# Mutating an antibody Fv against the archaeal UPF0147 protein Ferp_1430

Target sequence: MNEALKNALDILNKIIHDDSVPRNVRRVASEIKEELSSGENIAVKAATAISTLEELSADPNLPMHVRTMIWNLTSQLERLAVE

Starting Fv: VH: QVQLQESGPGLVKPSETLSLTCTVSGGSISSRNYYWGWIRQPPGKGLEWIGSIHSTGLTEYNPSLKSRVTISVDTSKNQFSLKMNSMTAADTAVYYCARLLEKLYRPGSSLSYLFVDYWGQGTLVTVSS VL: QSALTQPPSVSGAPGQRVAISCTGSSANIGAGREVHWYQQLPRTAPKLLIYGNNKRASGVPDRFSGSQSGTSASLVITGLQPEDEADYFCQSDDAYSSAVVFGTGTKVTVL

Predicted complex (target, then binder):
Amino acid sequence: MNEALKNALDILNKIIHDDSVPRNVRRVASEIKEELSSGENIAVKAATAISTLEELSADPNLPMHVRTMIWNLTSQLERLAVE
Amino acid sequence: QVQLQESGPGLVKPSETLSLTCTVSGGSISSRNYYWGWIRQPPGKGLEWIGSIHSTGLTEYNPSLKSRVTISVDTSKNQFSLKMNSMTAADTAVYYCARLLEKLYRPGSSLSYLFVDYWGQGTLVTVSS
Amino acid sequence: QSALTQPPSVSGAPGQRVAISCTGSSANIGAGREVHWYQQLPRTAPKLLIYGNNKRASGVPDRFSGSQSGTSASLVITGLQPEDEADYFCQSDDAYSSAVVFGTGTKVTVL
Repeated sequence: MNEALKNALDILNKIIHDDSVPRNVRRVASEIKEELSSGENIAVKAATAISTLEELSADPNLPMHVRTMIWNLTSQLERLAVE
Repeated sequence: QVQLQESGPGLVKPSETLSLTCTVSGGSISSRNYYWGWIRQPPGKGLEWIGSIHSTGLTEYNPSLKSRVTISVDTSKNQFSLKMNSMTAADTAVYYCARLLEKLYRPGSSLSYLFVDYWGQGTLVTVSS
Repeated sequence: QSALTQPPSVSGAPGQRVAISCTGSSANIGAGREVHWYQQLPRTAPKLLIYGNNKRASGVPDRFSGSQSGTSASLVITGLQPEDEADYFCQSDDAYSSAVVFGTGTKVTVL
């Protein structure tokens, strides 16, 4: 279906199941996955998710591999938000 | 005011699976800042966290128990559950369900901590032939 | 997962001050993970007493106070009263696994 949505959900699943990712980040990812899986208002929900993820990315304590996953996720969400 | 009530069998045979349910009343299990947890206490001993679940289904488990524990949530019934496989006499304990509040170290932090703000009454589970 | 270490018991007369230590490691309290405290009256479920090192839960008298330094935390009860006779548990979490970790428990006896 929508390639950006599929890619975003795949990255979200990887974050959620990675025990090395901080609890708060995994929780945020699980909430974004739930919102995007509803199938409604995807562009608005993607824009909201980008805002939340940018806040997390500003934290200097965030592990580098997590920051990379968030950056890749944000790239897919930006494609969803511009429709 | 939120209340938590454990239900399930008080006696389990060795090697069998424990199954407990916690019913939440006076509040919604879907509140975003809470995790729902299981904690046990062997008679006369200390507390051990088993694991926790968020309403989205996100779980965390005590690493020493992870291989035999499954926690699940049913938001439509306002309930969450514990299954623990391969029970032994060492698993005899009072089992508490609990509400854990997540607090951020500061706004926007990727770090948080959990503490229990409400405990169930507890249910004794005895593992015996 | 390492339990946090507490003395097995402490005692005091009514009106006295008692302190309960909670000793962790660099993997938890020493890594900046906060400490919470629970009171368990005989034959009851635990109840939240202190969270975030030093914040009292609703309804907890100000004679209960908490502090943290280095790899350890402390719960202090001033003006000890007979109803304070209970078990007290500290709790933190593991910085690596995020696992919730409880202390070994301390029985407070009021003489």

Numbering is sequential along each chain. Binder residues are marked heavy or light, and all others are the target's.

The site centred on a helix presenting Arg23, Asn24, Arg26 and Arg27, followed by Ser30 and Glu31. Heavy CDR3 also reached a loop carrying Asp59 and Asn61. All structures and outcomes here were computed rather than measured.

## Round 1: heavy Gly108Thr/Ser110Glu/Leu114Met

Threonine went in place of heavy Gly108, which grazed the target, glutamate in place of heavy Ser110, hydrogen-bonded to Asp59, and methionine in place of heavy Leu114, against Arg23. Relative to the template (the best design so far), predicted association was far weaker. Methionine still met Arg23, but the Asp59 bonds vanished, plausibly through repulsion between acids.

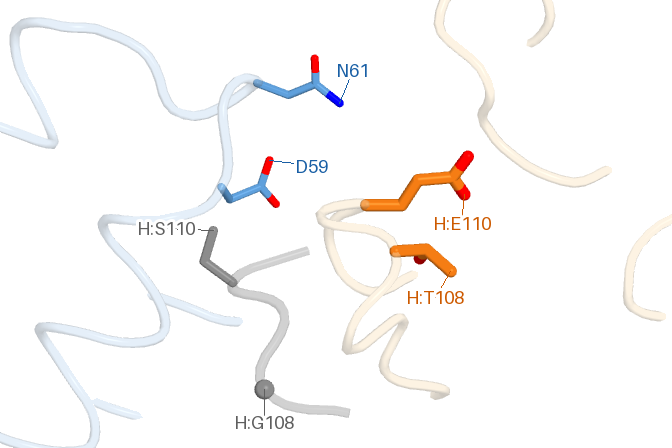
Heavy Ser110Glu/Gly108Thr near Asp59 and Asn61, old binder overlaid on the new pose, with old side chains gray, new orange and target blue. Dashes in these pictures mark polar contacts in a single prediction; a bond that most other predictions lack is treated as absent in the text.

## Round 2: heavy Arg32Ser/Leu111Thr

Serine went in place of heavy Arg32, which contacted Glu31 and paired with Glu35, and threonine in place of heavy Leu111, against Asn61. With these mutations, binding would probably be about the same. Those contacts disappeared, suggesting they contributed little.

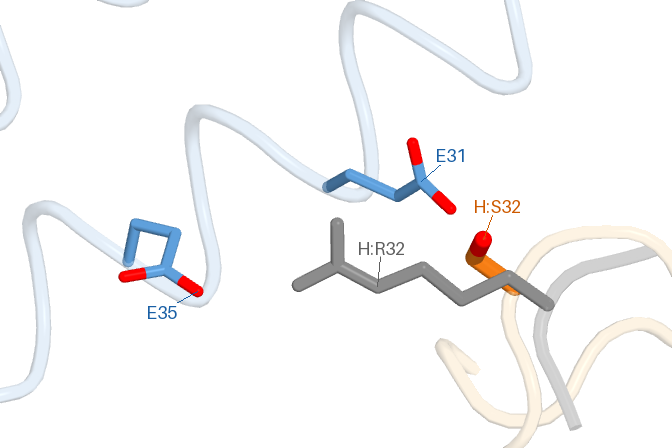
Heavy Arg32Ser with Glu31 and Glu35.

## Round 3: heavy Ser110Phe/Ser112Tyr

Phenylalanine stood in place of heavy Ser110, Asp59's partner, and tyrosine in place of heavy Ser112, which brushed Arg23 and Asn24. Together they gave a severely compromised predicted affinity. No reliable pose emerged; perhaps the rings lacked room.

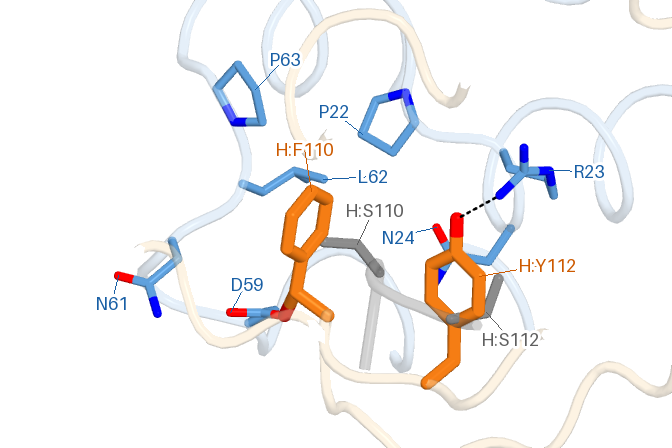
Heavy Ser110Phe/Ser112Tyr with Arg23, Asn24 and Asp59.

## Round 4: heavy Leu58Met/Thr59Ala/Ser109Ala

Methionine went in place of heavy Leu58, against Arg26 and Arg27, with alanines in place of heavy Thr59, near Arg26, and heavy Ser109, backbone-bonded to Asn24. This variant's modelled hold was essentially unchanged. Methionine also reached Ser30, and the Asn24 bond survived, apparently needing no serine hydroxyl.

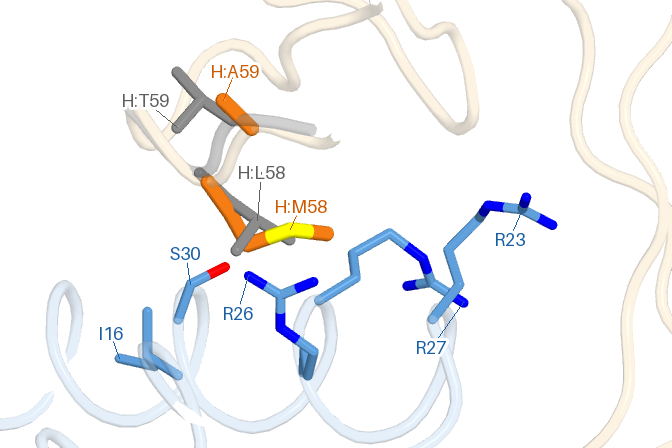
Heavy Leu58Met/Thr59Ala with Arg26, Arg27 and Ser30.

## Round 5: heavy Tyr35Glu/Arg106Ser/Ser110Gly

Glutamate stood in place of heavy Tyr35, which lay against Arg23 and Arg27, with serine in place of heavy Arg106 and glycine in place of heavy Ser110, both Asp59 partners. The prediction was a large setback. Glutamate formed salt bridges to both arginines, but the pose shifted and Asp59 was left barely held. The new charge pairs apparently could not offset the losses.

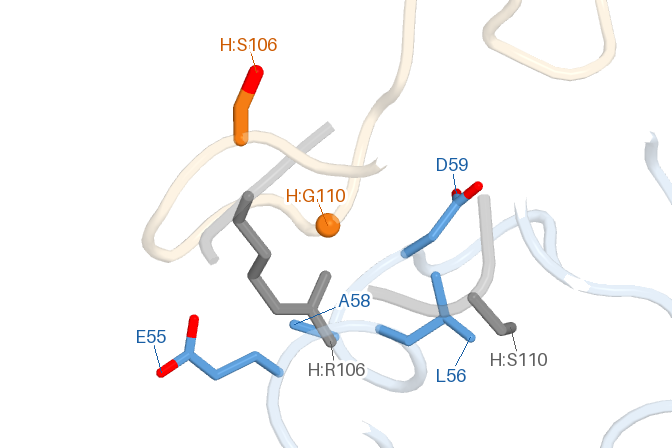
Heavy Ser110Gly/Arg106Ser with Glu55 and Asp59, old binder overlaid on the new pose.

## Round 6: heavy Ser112Asp

Aspartate went in place of heavy Ser112, which skimmed Arg23 and Asn24. Carrying it, the binder roughly matched the template in predicted binding. Aspartate paired with Arg23 and rested on Asn24. Arg23 already had heavy Glu60 and light Asp93, so another acid may have been redundant.

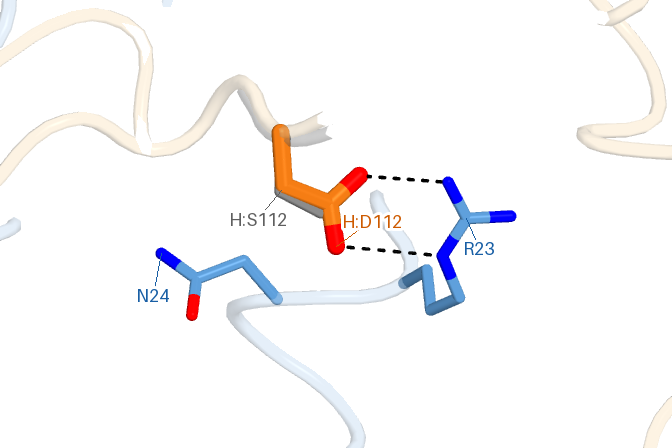
Heavy Ser112Asp with Arg23 and Asn24.

## Round 7: heavy Glu60Asp/Arg106Tyr

Aspartate went in place of heavy Glu60, salt-bridged to Arg23 and Arg26, and tyrosine in place of heavy Arg106, salt-bridged to Asp59. The pair strengthened predicted association and entered the template. The shorter acid kept only Arg26, while tyrosine lay against Asp59 and hydrogen-bonded to it and Asn61. That grip may have helped, though neither mutation was tested alone.

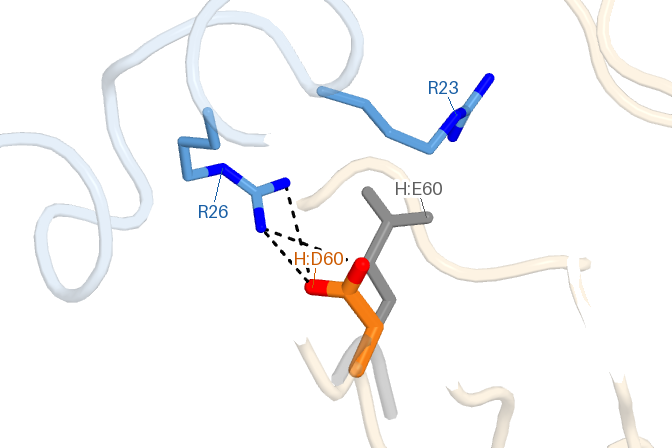
Heavy Glu60Asp with Arg23 and Arg26.

## Round 8: heavy Gly108Asn/Ser109Gly

Asparagine stood in place of heavy Gly108, near Glu55 and Asp59, and glycine in place of heavy Ser109, backbone-bonded to Asn24. With both, binding would probably be badly compromised. The Asn24 bond persisted, but heavy Tyr106 lost Asp59 and Asn61. Moving the flexible glycine may have reshaped the loop.

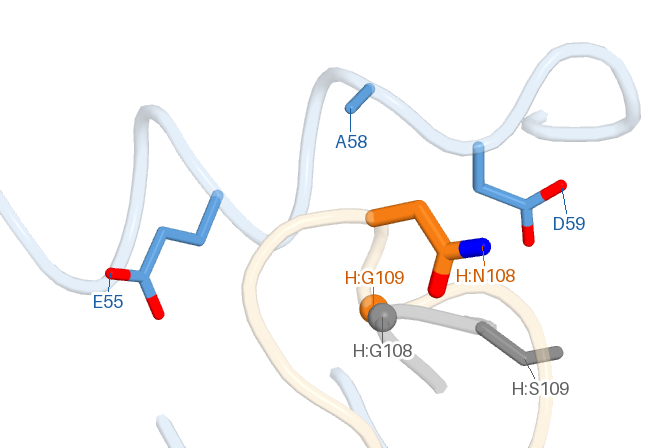
Heavy Ser109Gly/Gly108Asn with Glu55, Ala58 and Asp59.

## Round 9: heavy Glu102Asn

Asparagine went in place of heavy Glu102, salt-bridged to Arg27. Predicted affinity was about conserved. A new hydrogen bond to Asn24 perhaps compensated for the lost charge pair.

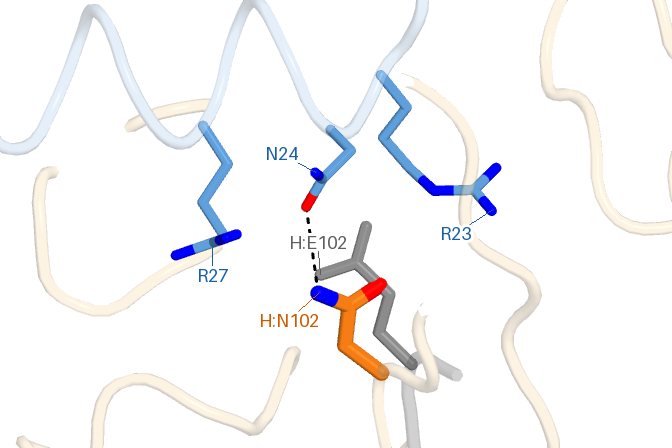
Heavy Glu102Asn with Asn24 and Arg27.

## Round 10: heavy Leu58Met/Tyr106Asn, light Tyr96Pro

Methionine went in place of heavy Leu58, against Arg26 and Arg27, asparagine in place of heavy Tyr106, bonded to Asp59 and Asn61, and proline in place of light Tyr96, which grazed Asp19. The modelled hold stayed about level. Methionine again reached Ser30, while asparagine found no lasting partner. Either the heavy tyrosine's bonds were dispensable or gains elsewhere covered them.

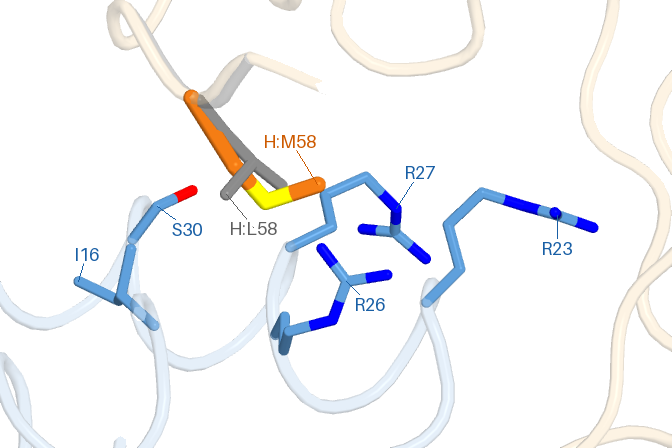
Heavy Leu58Met with Arg26, Arg27 and Ser30.

## Round 11: heavy Glu102His/Ser112Asn, light Ser98Leu

Histidine stood in place of heavy Glu102, Arg27's partner, with asparagine in place of heavy Ser112 and leucine in place of light Ser98, both backbone-bonded to Arg23. The computed result was a major setback. The newcomers made contacts across Pro22, Arg23, Asn24 and Arg27, yet heavy Tyr106 released Asp59 and Asn61. Extra bulk may have displaced heavy CDR3.

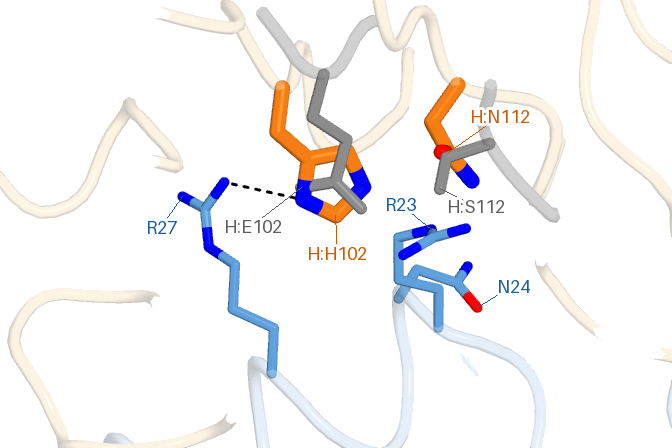
Heavy Glu102His/Ser112Asn with Arg23, Asn24 and Arg27.

## Round 12: heavy Ser112Asp

Aspartate again went in place of heavy Ser112, now backbone-bonded to Arg23. Carrying it, the binder improved in predicted binding and became the template. Aspartate nestled against Arg23 and Asn24 and salt-bridged the arginine, while light Ser98 gained a hydrogen bond to Arg26.

The same mutation had been neutral in round 6. Since then, shortening heavy Glu60 had deprived Arg23 of an acidic partner, so the new acid plausibly filled a vacancy.

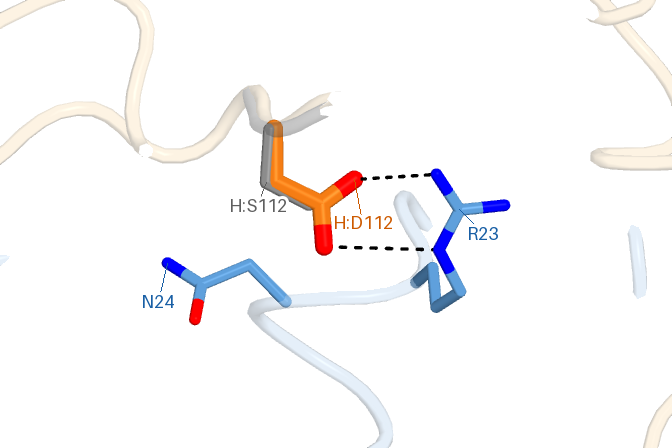
Heavy Ser112Asp beside Arg23 and Asn24.

## Round 13: heavy Leu111Ile/Tyr113Pro, light Asp93Tyr

Isoleucine went in place of heavy Leu111, now against Pro22, proline in place of heavy Tyr113, which brushed Arg23, and tyrosine in place of light Asp93, salt-bridged to Arg23. Relative to the template, predicted association weakened sharply. The new tyrosine hydrogen-bonded to Arg23, but neither heavy replacement held the target, and heavy Tyr106 lost Asp59. Loop distortion and the missing charge were both plausible causes.

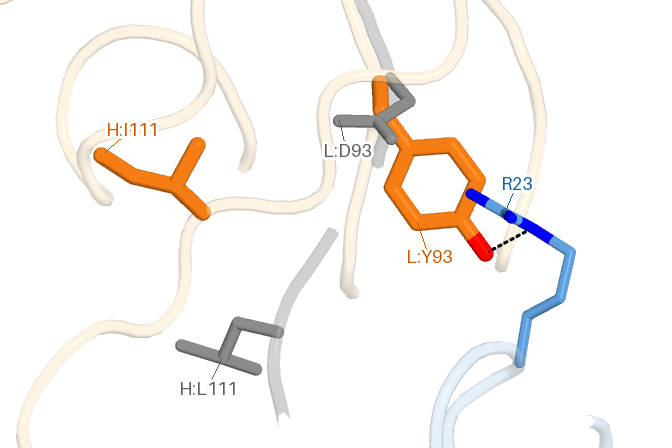
Heavy Leu111Ile and light Asp93Tyr with Arg23, old binder overlaid on the new pose.

## Round 14: heavy Leu111Gln

Glutamine stood in place of heavy Leu111, which leaned on Pro22. With this mutation, binding would probably be little affected. The contact remained, suggesting it needed no strongly hydrophobic residue.

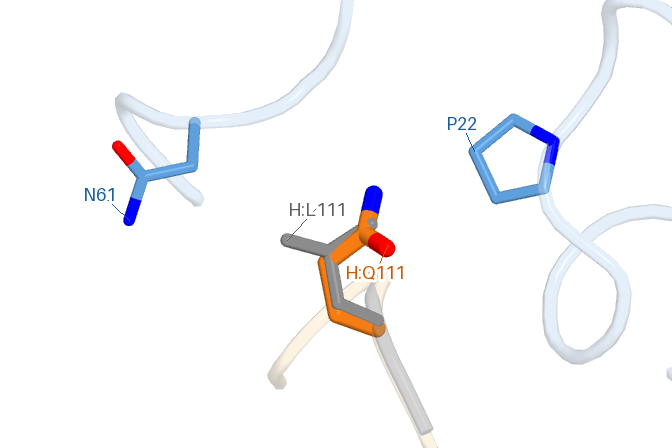
Heavy Leu111Gln with Pro22 and Asn61.

## Round 15: heavy Tyr35Gly, light Arg33Val/Tyr96Ala

Glycine went in place of heavy Tyr35, against Arg23 and Arg27, valine in place of light Arg33, a like charge near Arg23, and alanine in place of light Tyr96, near Asp19. Together they gave a far lower predicted affinity. The pose was too uncertain to interpret, but losing the ring against the arginines may have outweighed any relief from repulsion.

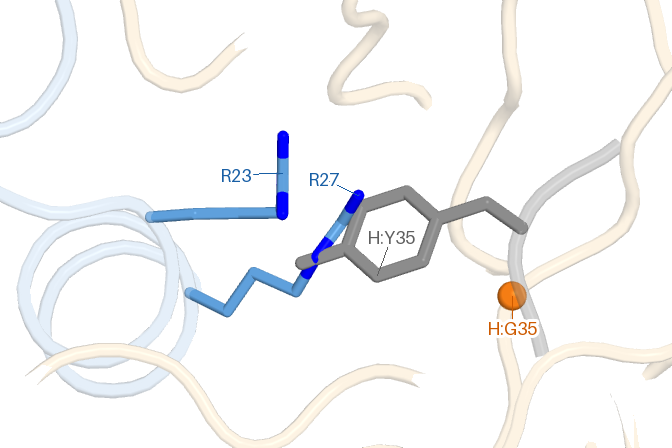
Heavy Tyr35Gly with Arg23 and Arg27.

## Round 16: heavy Tyr35Trp/His54Tyr, light Ala95Gln

Tryptophan went in place of heavy Tyr35, against Arg23 and Arg27, tyrosine in place of heavy His54, against Arg27, and glutamine in place of light Ala95, which had no stable contact. This variant's modelled hold was stronger, and it became the template.

Tryptophan kept both arginines, and tyrosine added packing and a hydrogen bond with Glu31. Glutamine stayed unengaged, so the larger rings were the likelier contributors, though neither was isolated. Aromatic faces generally suit arginine's flat, positively charged end.

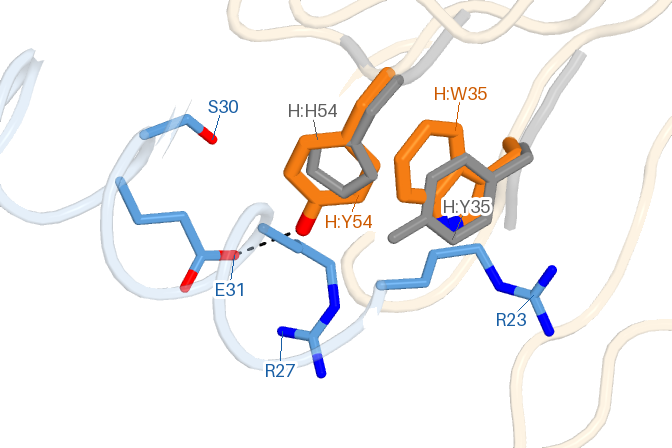
Heavy His54Tyr/Tyr35Trp with Arg23, Arg27 and Glu31.

## Round 17: heavy Leu58Val/Leu111Phe/Asp112Trp

Valine stood in place of heavy Leu58, against Arg26, Arg27 and Ser30, phenylalanine in place of heavy Leu111, against Asn61, and tryptophan in place of heavy Asp112, paired with Arg23. The prediction was a large setback. Valine barely reached the helix, neither ring found a steady contact, and the pose shifted. Lost charge and poor fit probably combined.

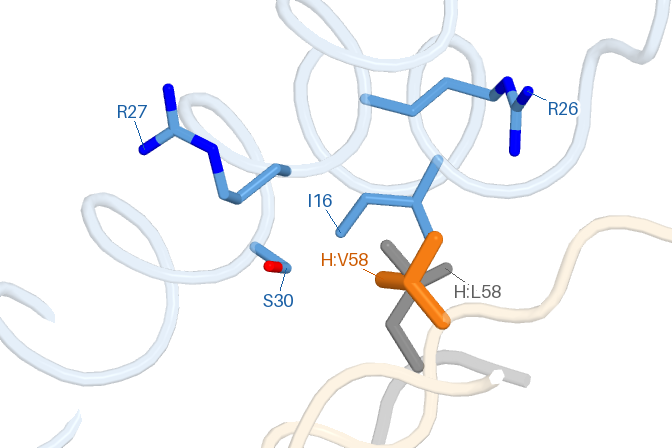
Heavy Leu58Val with Arg26, Arg27 and Ser30.

## The final design

The best design came from round 16 and was predicted to bind far better than the start. It carried heavy Trp35, heavy Tyr54, heavy Asp60, heavy Tyr106, heavy Asp112 and light Gln95.

Final Fv: VH: QVQLQESGPGLVKPSETLSLTCTVSGGSISSRNYWWGWIRQPPGKGLEWIGSIYSTGLTDYNPSLKSRVTISVDTSKNQFSLKMNSMTAADTAVYYCARLLEKLYYPGSSLDYLFVDYWGQGTLVTVSS VL: QSALTQPPSVSGAPGQRVAISCTGSSANIGAGREVHWYQQLPRTAPKLLIYGNNKRASGVPDRFSGSQSGTSASLVITGLQPEDEADYFCQSDDQYSSAVVFGTGTKVTVL

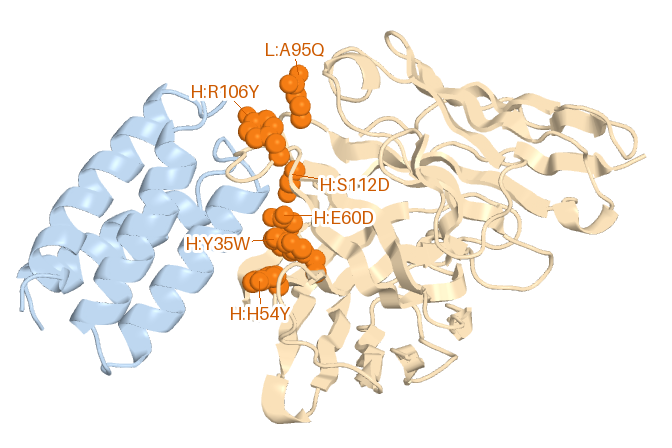
The final complex, target pale blue and binder pale orange, with mutated side chains as orange spheres.

## What this target wants

The predictions favored surrounding the target's arginines with rings and well-placed acids. That meant aromatics at heavy 35 and 54, spanning Arg23, Arg27 and Glu31, and leucine or methionine at heavy 58. Aspartates at heavy 112 and light 93 served Arg23, while one at heavy 60 served Arg26. An added salt bridge did not automatically help.

They also favored keeping heavy CDR3 seated against Asn24 and Asp59, with glycine at heavy 108 and serine at heavy 110. Every variant altering either fared far worse, though always alongside other mutations. Tyrosine suited heavy 106 without proving essential, heavy 102 accepted asparagine, and heavy 111 tolerated polar residues.

The combinations to avoid were those that removed the ring at heavy 35, put bulky residues at heavy 110 or 112, or joined a loop proline with the loss of light Asp93.